# Nanobody design against Immunity protein 22

The target is Immunity protein 22 from Tistrella mobilis.

Target sequence: MTIKPRSVSVWVGDFGSEEAMTRYFEEDFTEDGDAIPSPFQATFHIDYDPYKFEADIFKGTSDIARALDDASYSEYYADDVKRSLSIIGEANTICIIFDCDPPQKKKDAYLTHILYKRI

Starting nanobody, numbered sequentially along the chain: QVQLVESGGGLVQAGGSLRLSCAASGFTFSFFSIAWYRQAPGKEREWVAAILSSSGSTKYADSVKGRFTISRDNAKNTVYLQMNSLKPEDTAVYYCYVPGSGSYWGQGTQVTVSA

A model of the two together, with the target as the first chain:
């Protein structure tokens, strides 16, 4: 049984490589096994369910817009994201998180939070 | 749904080796660091090793360093724990773990090391 999420948050931005993007979202561990927040989590003060997280890197903004049609539950938010992308300009990365509280901070050097929507 | 399924446990004599596997599904495996924990009877669950998704960088608890090796195969969505030079104190149920708001654990696989 698949339950529709209650909300969606979307960030877009730019990374120099897939490895750089992955490292930005990556948690680490201390020598005692305690989790160290990823740069993403530390910046936006966000905690999320791995099942409800999607991210990918593309060549540019038009590729993101095209890929949105295939994103999970995209019928609920794709048009909103495309409108925001037309304002933001160039981006190569999108991150989508369902059922997560909206961040307080809007952007850092890599990502801008462009949408929170109850769906 | 996030699923983590451990396998490869069993009975082995001290000094022997086992290779554990953790098959993962329901999330984008390449974005998440994975850890192994273990729990011996009557003891709290303890961290054993972790592997980062991007670099393959690894970390180990002091008690297993030099004897255990964690690795991952992102194409197969699988993490491995190669356990060499096993000791009776390594006897435990071994769990894989993915951090996050849900904090997902596998069901565990039993490792028993006899003297």
């Amino acid at each position: 049984m698949t339950i529709k999420p209650r909300s969606v948050s979307v960030w877009v931005g730019d990374f120099g490589s897939e490895e750089a993007m992955t490292r930005y979202f990556e948690e680490d561990f201390t020598e005692d096994g305690d989790a160290i927040p990823s740069p993403f989590q530390a910046t936006f003060h966000i905690d999320y369910d791995p099942y409800k997280f999607e991210a990918d890197i593309f060549k540019g903004t038009s590729d993101i817009a095209r890929a949105l049609d295939d994103a999970s539950y995209s019928e609920y938010y794709a048009d909103d994201v495309k409108r925001s992308l037309s304002i933001i300009g160039e981006a190569n990365t999108i991150c989508i998180i369902f059922d997560c509280d909206p961040p307080q901070k809007k952007k850092d050097a890599y990502l801008t939070h462009i949408l929170y929507k109850r769906i | 749904q996030v699923q983590l399924v451990e396998s490869g446990g069993g009975l082995v004599q001290a000094g022997g080796s086992l290779r554990l596997s953790c098959a993962a599904s329901g999330f984008t495996f390449s974005f998440f660091s994975i850890a192994w924990y273990r729990q011996a009877p009557g003891k709290e669950r303890e961290w054993v090793a972790a592997i980062l998704s991007s670099s393959g960088s690894t970390k180990y608890a002091d008690s297993v360093k030099g004897r255990f090796t964690i690795s991952r195969d992102n194409a197969k969505n699988t993490v491995y724990l190669q356990m060499n030079s096993l000791k009776p104190e390594d006897t435990a149920v071994y769990y894989c773990y993915v951090p996050g708001s849900g904090s997902y654990w596998g069901q565990g696989t039993q490792v028993t090391v006899s003297a």

Every structure and binding outcome described here is a computational prediction, not a measurement.

## CDR1 and CDR2

The first mutant, S33D, is predicted to impair binding severely. In the starting design, the binder's Ser33 in CDR1 hydrogen-bonds to the backbone of the target's Glu27 and rests against its Phe29. The mutant cannot be placed with confidence, so its contacts are unknown, but a carboxylate beside the target's acidic Glu26, Glu27 and Asp28 probably meets repulsion. The starting design remains the running best.

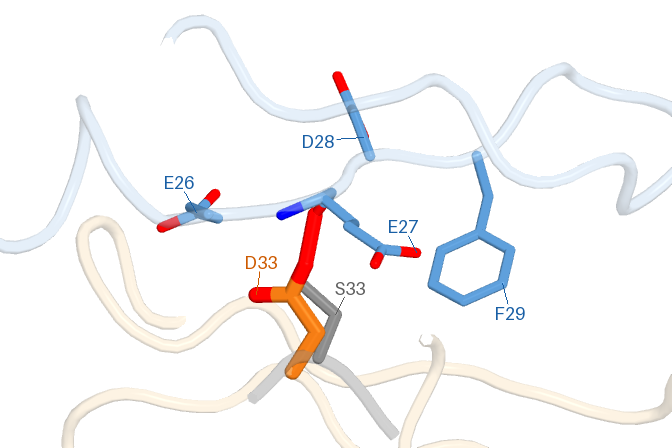
S33D near the target's Glu26 to Phe29, with the old side chain in gray, the new one in orange and target residues in blue. These views use one predicted model apiece and draw its polar contacts as dashes; the discussion ignores those that don't recur across predictions.

With G26P, also in CDR1, computed binding goes down. The binder's Gly26 only grazes the target's Tyr51, and the mutant has no reliable pose, so contacts do not explain the drop. Proline may forbid a backbone shape that glycine allows. Gly26 stays.

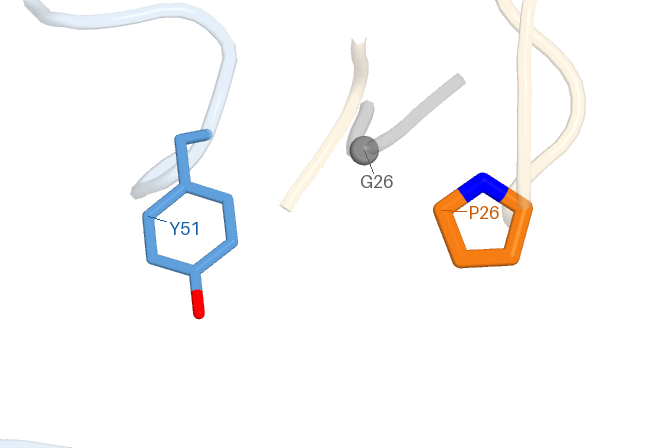
G26P, laid onto the earlier design's pose, with the target's Tyr51.

The CDR2 edit L52R is predicted to improve binding. The binder's Leu52 lies against the target's Glu26 and Asp28, a hydrocarbon side chain between acids. Arginine keeps the packing on Asp28, adds a salt bridge to it, and hydrogen-bonds to the backbone of Glu26 and Glu27. The binder's Ser33 also picks up a hydrogen bond to Glu26. The gain probably comes from a guanidinium group that satisfies both the negative charge and the nearby backbone oxygens. This mutant becomes the running best.

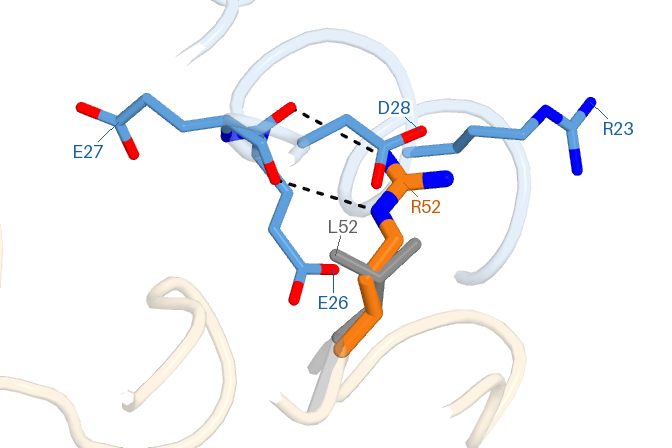
L52R with the target's Arg23, Glu26, Glu27 and Asp28.

R52K ranks far lower than the running best. No trustworthy pose emerges to show what becomes of arginine's salt bridge and backbone hydrogen bonds. Lysine keeps the positive charge, so charge alone is apparently not enough. Its compact amino group may be unable to span the partners that a broad, flat guanidinium reaches together. Arg52 is kept.

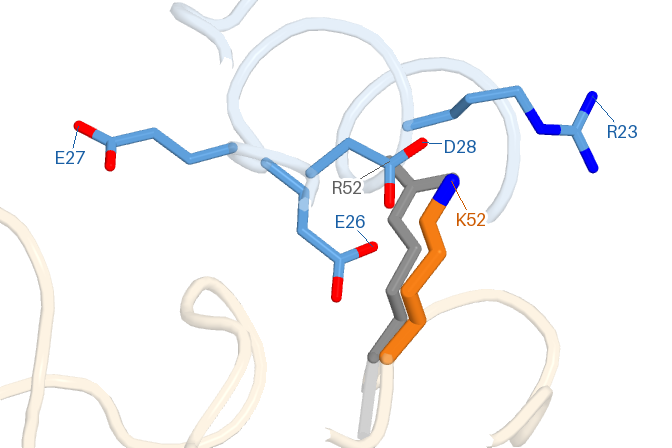
R52K beside the target's Glu26, Glu27 and Asp28.

Predicted binding is much weaker with K59S. The binder's Lys59, in CDR2, forms a salt bridge with the target's Asp28 and a hydrogen bond to the backbone of its Phe29. Serine is neutral and probably too short to reach this strand, although the mutant's placement is too uncertain to confirm that. The edit is dropped.

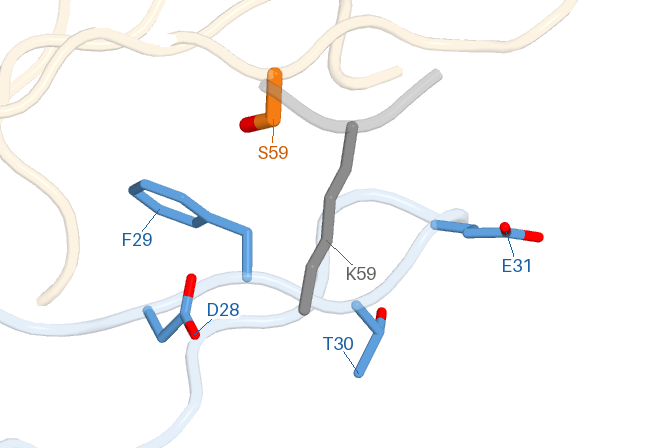
K59S with the target's Asp28, Phe29, Thr30 and Glu31.

## CDR3 and CDR2

In CDR3, S101F is predicted to destabilize the complex greatly. The binder's Ser101 sits close against the target's Asp47 and Tyr48. Its backbone hydrogen-bonds to both, and its hydroxyl reaches the backbone of Tyr48 and Asp49. The mutant has no dependable pose, but a phenyl ring could plausibly crowd such a close approach between main chains. The running best is unchanged.

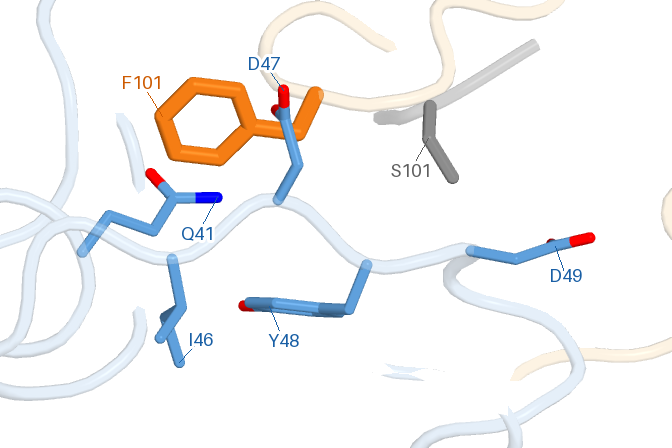
S101F near the target's Asp47, Tyr48 and Asp49.

Computed binding falls steeply with S54Q. The binder's Ser54, in CDR2, nestles against Thr22 and Arg23 of a target helix and hydrogen-bonds to Glu26 through both its backbone and its hydroxyl. Glutamine can form hydrogen bonds too, but its polar group sits farther out and may overshoot this snug site. That is an inference, since the mutant's position is unresolved. Ser54 stays.

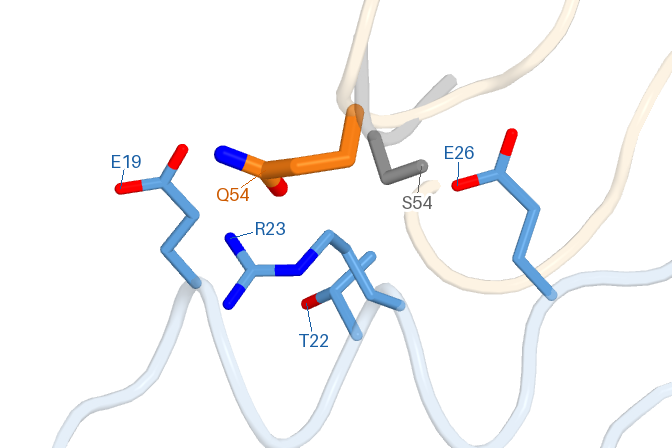
S54Q with the target's Glu19, Thr22, Arg23 and Glu26.

A50W also ranks far below the running best. The methyl group of the binder's Ala50, in CDR2, touches the target's Phe29. Tryptophan might seem a natural partner for that ring, yet the prediction settles on no clear arrangement. The likeliest reading is that Phe29 already fills the space and an indole competes with it. Ala50 is retained.

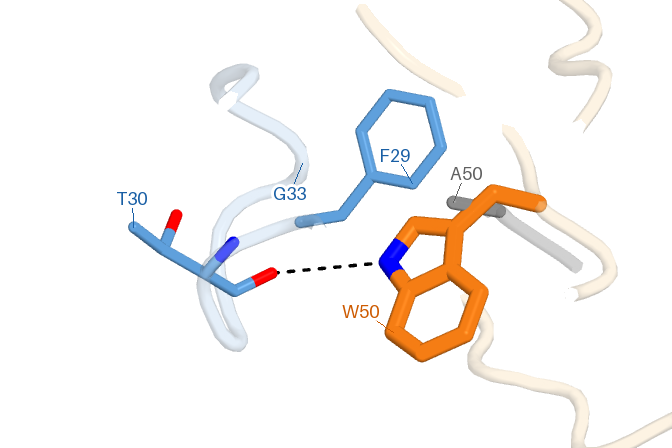
A50W with the target's Phe29, Thr30 and Gly33.

R52S is predicted to impair binding heavily. Serine has neither the charge for arginine's salt bridge to the target's Asp28 nor, presumably, the reach for the backbone of Glu26 and Glu27. It also offers less packing surface than the original leucine. No credible pose is available to test these explanations, and Arg52 remains.

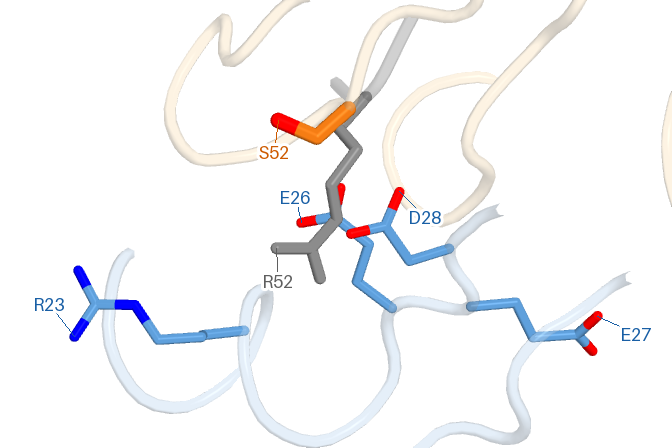
R52S next to the target's Glu26, Glu27 and Asp28.

## CDR3 at the target's Asp47 to Pro50 loop

For G100M, predicted binding is far weaker. The binder's Gly100 just brushes the target's Asp47, Tyr48 and Pro50, and the mutant cannot be positioned reliably. Such light contact does not account for the loss. There may be no room for a side chain, or CDR3 may need glycine's backbone freedom. The edit is discarded.

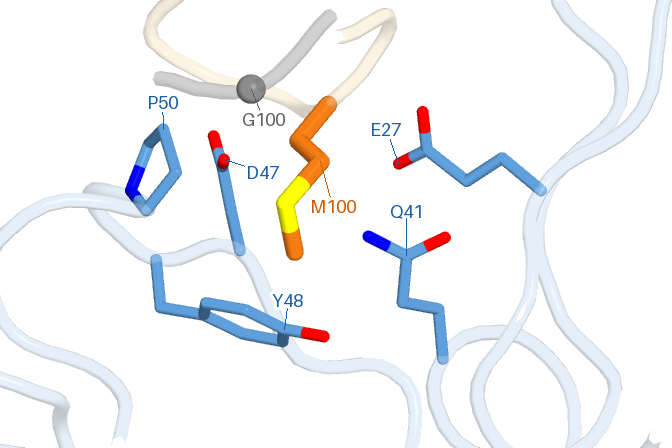
G100M with the target's Glu27, Asp47, Tyr48 and Pro50.

G100E sends computed binding sharply down as well, again leaving the pose uncertain. Glutamate would bring negative charge near the target's Glu27 and Asp47. Since neutral methionine also fares poorly, though, the simpler inference is that giving up glycine is itself the problem. Gly100 stays.

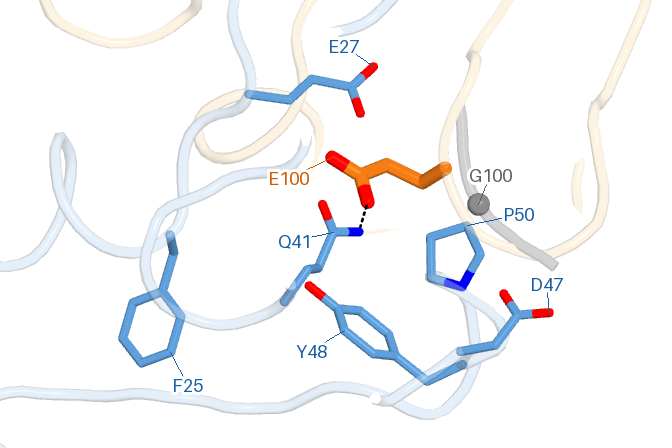
G100E among the target's Phe25, Glu27, Asp47, Tyr48 and Pro50.

S101A is predicted to stabilize the complex. Alanine gives up the serine hydroxyl's hydrogen bonds to the backbone of the target's Tyr48 and Asp49. It still packs against Asp47 and Tyr48, and its own backbone still hydrogen-bonds to both. No new contact explains the gain. Perhaps the hydroxyl does not repay the cost of shedding water, while a methyl group fits without disturbing the main-chain pairing. The running best now carries L52R and S101A.

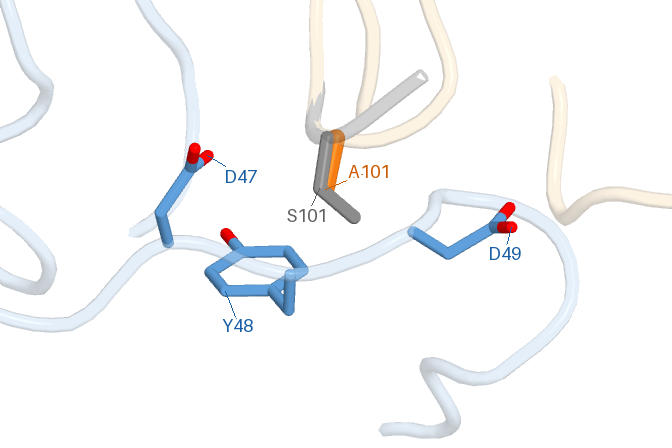
S101A with the target's Asp47, Tyr48 and Asp49.

The A101W mutant ranks much lower. Tryptophan preserves alanine's backbone hydrogen bonds and packing, and even extends the packing to the target's Asp49, so the contacts alone do not explain the result. Taken with the phenylalanine mutant, it suggests that a bulky ring suits this acidic loop poorly, however much surface it touches. Ala101 is kept.

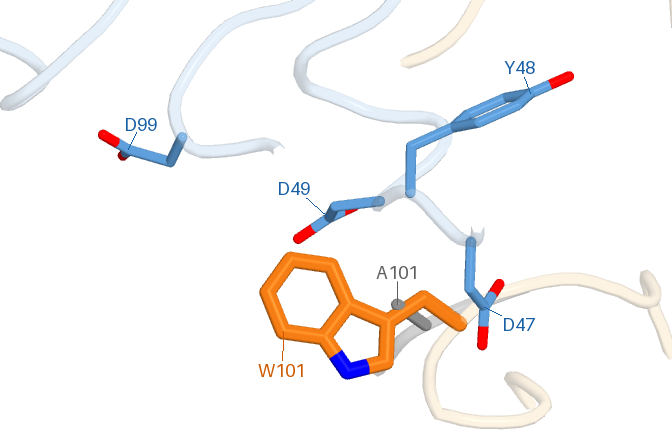
A101W with the target's Asp47, Tyr48, Asp49 and Asp99.

## Around the target's helix and Glu26

R52Y is predicted to destabilize the complex severely. Tyrosine cannot form arginine's salt bridge to the target's Asp28, and its rigid ring may fit badly along the backbone of Glu26 and Glu27, though the mutant's pose is in doubt. With lysine and serine also ranking far lower, the position seems to depend on arginine's combination of shape and hydrogen-bond donors. Arg52 stays.

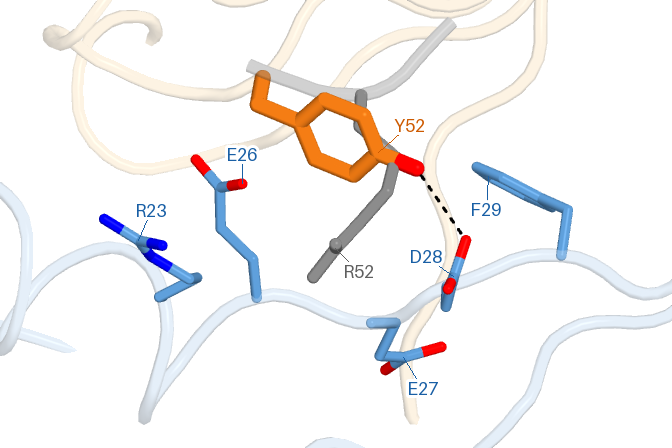
R52Y with the target's Glu26, Glu27, Asp28 and Phe29.

With F31L in CDR1, computed binding goes up. The binder's Phe31 occupies a largely hydrophobic patch formed by Met21, Thr22 and Phe25 of the target's helix and Phe53 and Ala55 of a target strand. Leucine loses touch with Phe25 but keeps the rest, and the binder's Arg52 now packs against Glu26. A smaller, branched side chain may fit the patch more comfortably and let the neighboring loop settle. F31L joins the running best.

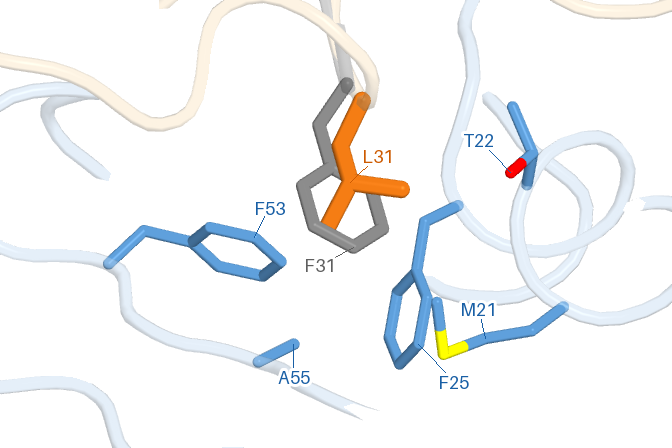
F31L with the target's Met21, Thr22, Phe25, Phe53 and Ala55.

S30A leaves predicted binding essentially unchanged. The binder's Ser30, in CDR1, has only glancing contact with the target's Thr22, and alanine is similarly peripheral to Thr22 and Glu26. The hydroxyl seems to contribute little here, and the edit is not carried forward.

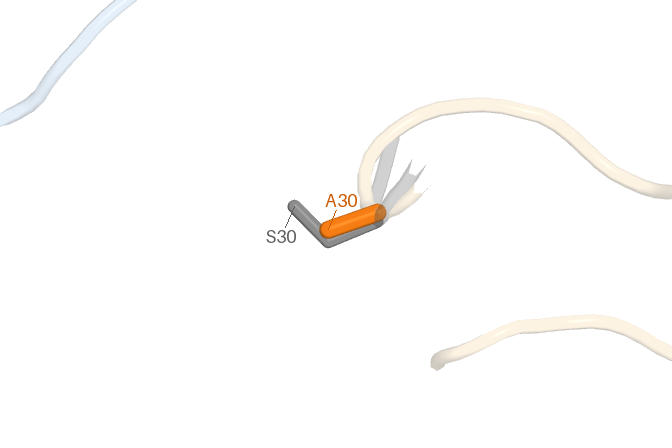
S30A, with no target residue close enough to be drawn.

Predicted binding is much weaker with S53Y. The binder's Ser53, in CDR2, hydrogen-bonds to the target's Glu26 through its backbone. Tyrosine keeps that bond and adds packing against Thr22, so no lost contact explains the decline. The ring may strain the fit of CDR2 against the helix. Ser53 stays.

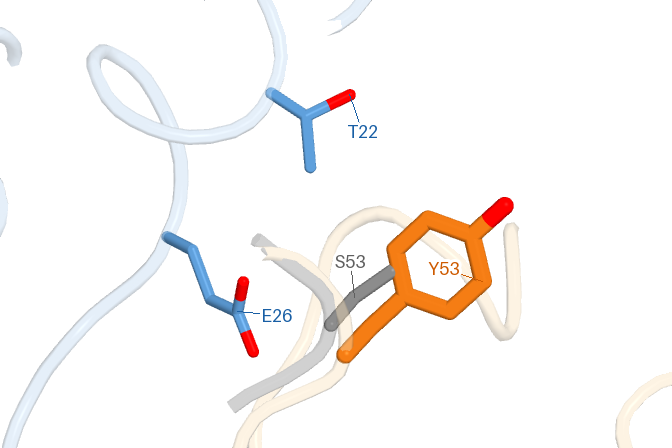
S53Y with the target's Thr22 and Glu26.

## What the target wants from a binder

The best design overall combines L52R, S101A and F31L. It ranks far higher than the starting nanobody, and its interface is predicted with confidence.

Final sequence: QVQLVESGGGLVQAGGSLRLSCAASGFTFSLFSIAWYRQAPGKEREWVAAIRSSSGSTKYADSVKGRFTISRDNAKNTVYLQMNSLKPEDTAVYYCYVPGAGSYWGQGTQVTVSA

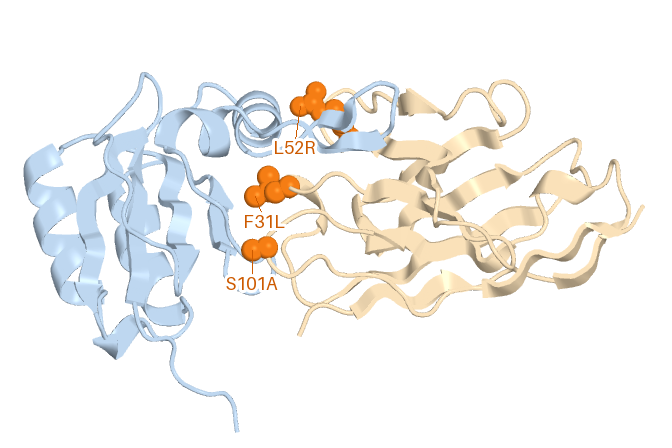
The whole final complex, with the target in pale blue, the binder in pale orange and the side chains that differ from the start as orange spheres.

Along the target's acidic Glu26 to Asp28 stretch, the predictions favor arginine at binder position 52 and lysine at 59. In the final model, Lys59 holds the salt bridge to Asp28. Arg52 no longer shows one, but packs against Glu26 and Asp28 and hydrogen-bonds to the backbone of Glu27, which suggests that its shape matters as well as its charge.

On the target's hydrophobic patch around Met21 and Phe53, the predictions prefer leucine to phenylalanine at binder position 31, with the binder's Phe32 packing alongside. Where the chains come close, they favor small binder residues: Ser33 and Ala50 against the target's Phe29, Ser53 and Ser54 at its Glu26, and Gly100 and Ala101 at its Tyr48 loop, where Ala101 pairs backbone to backbone.

The predictions argue against acidic side chains at binder positions 33 and 100, proline at 26, serine at 59, and lysine, serine or tyrosine at 52. They also disfavor aromatic rings at 50, 53 and 101 and longer side chains at 54 and 100, so added bulk is best avoided wherever a small residue already lies against the target.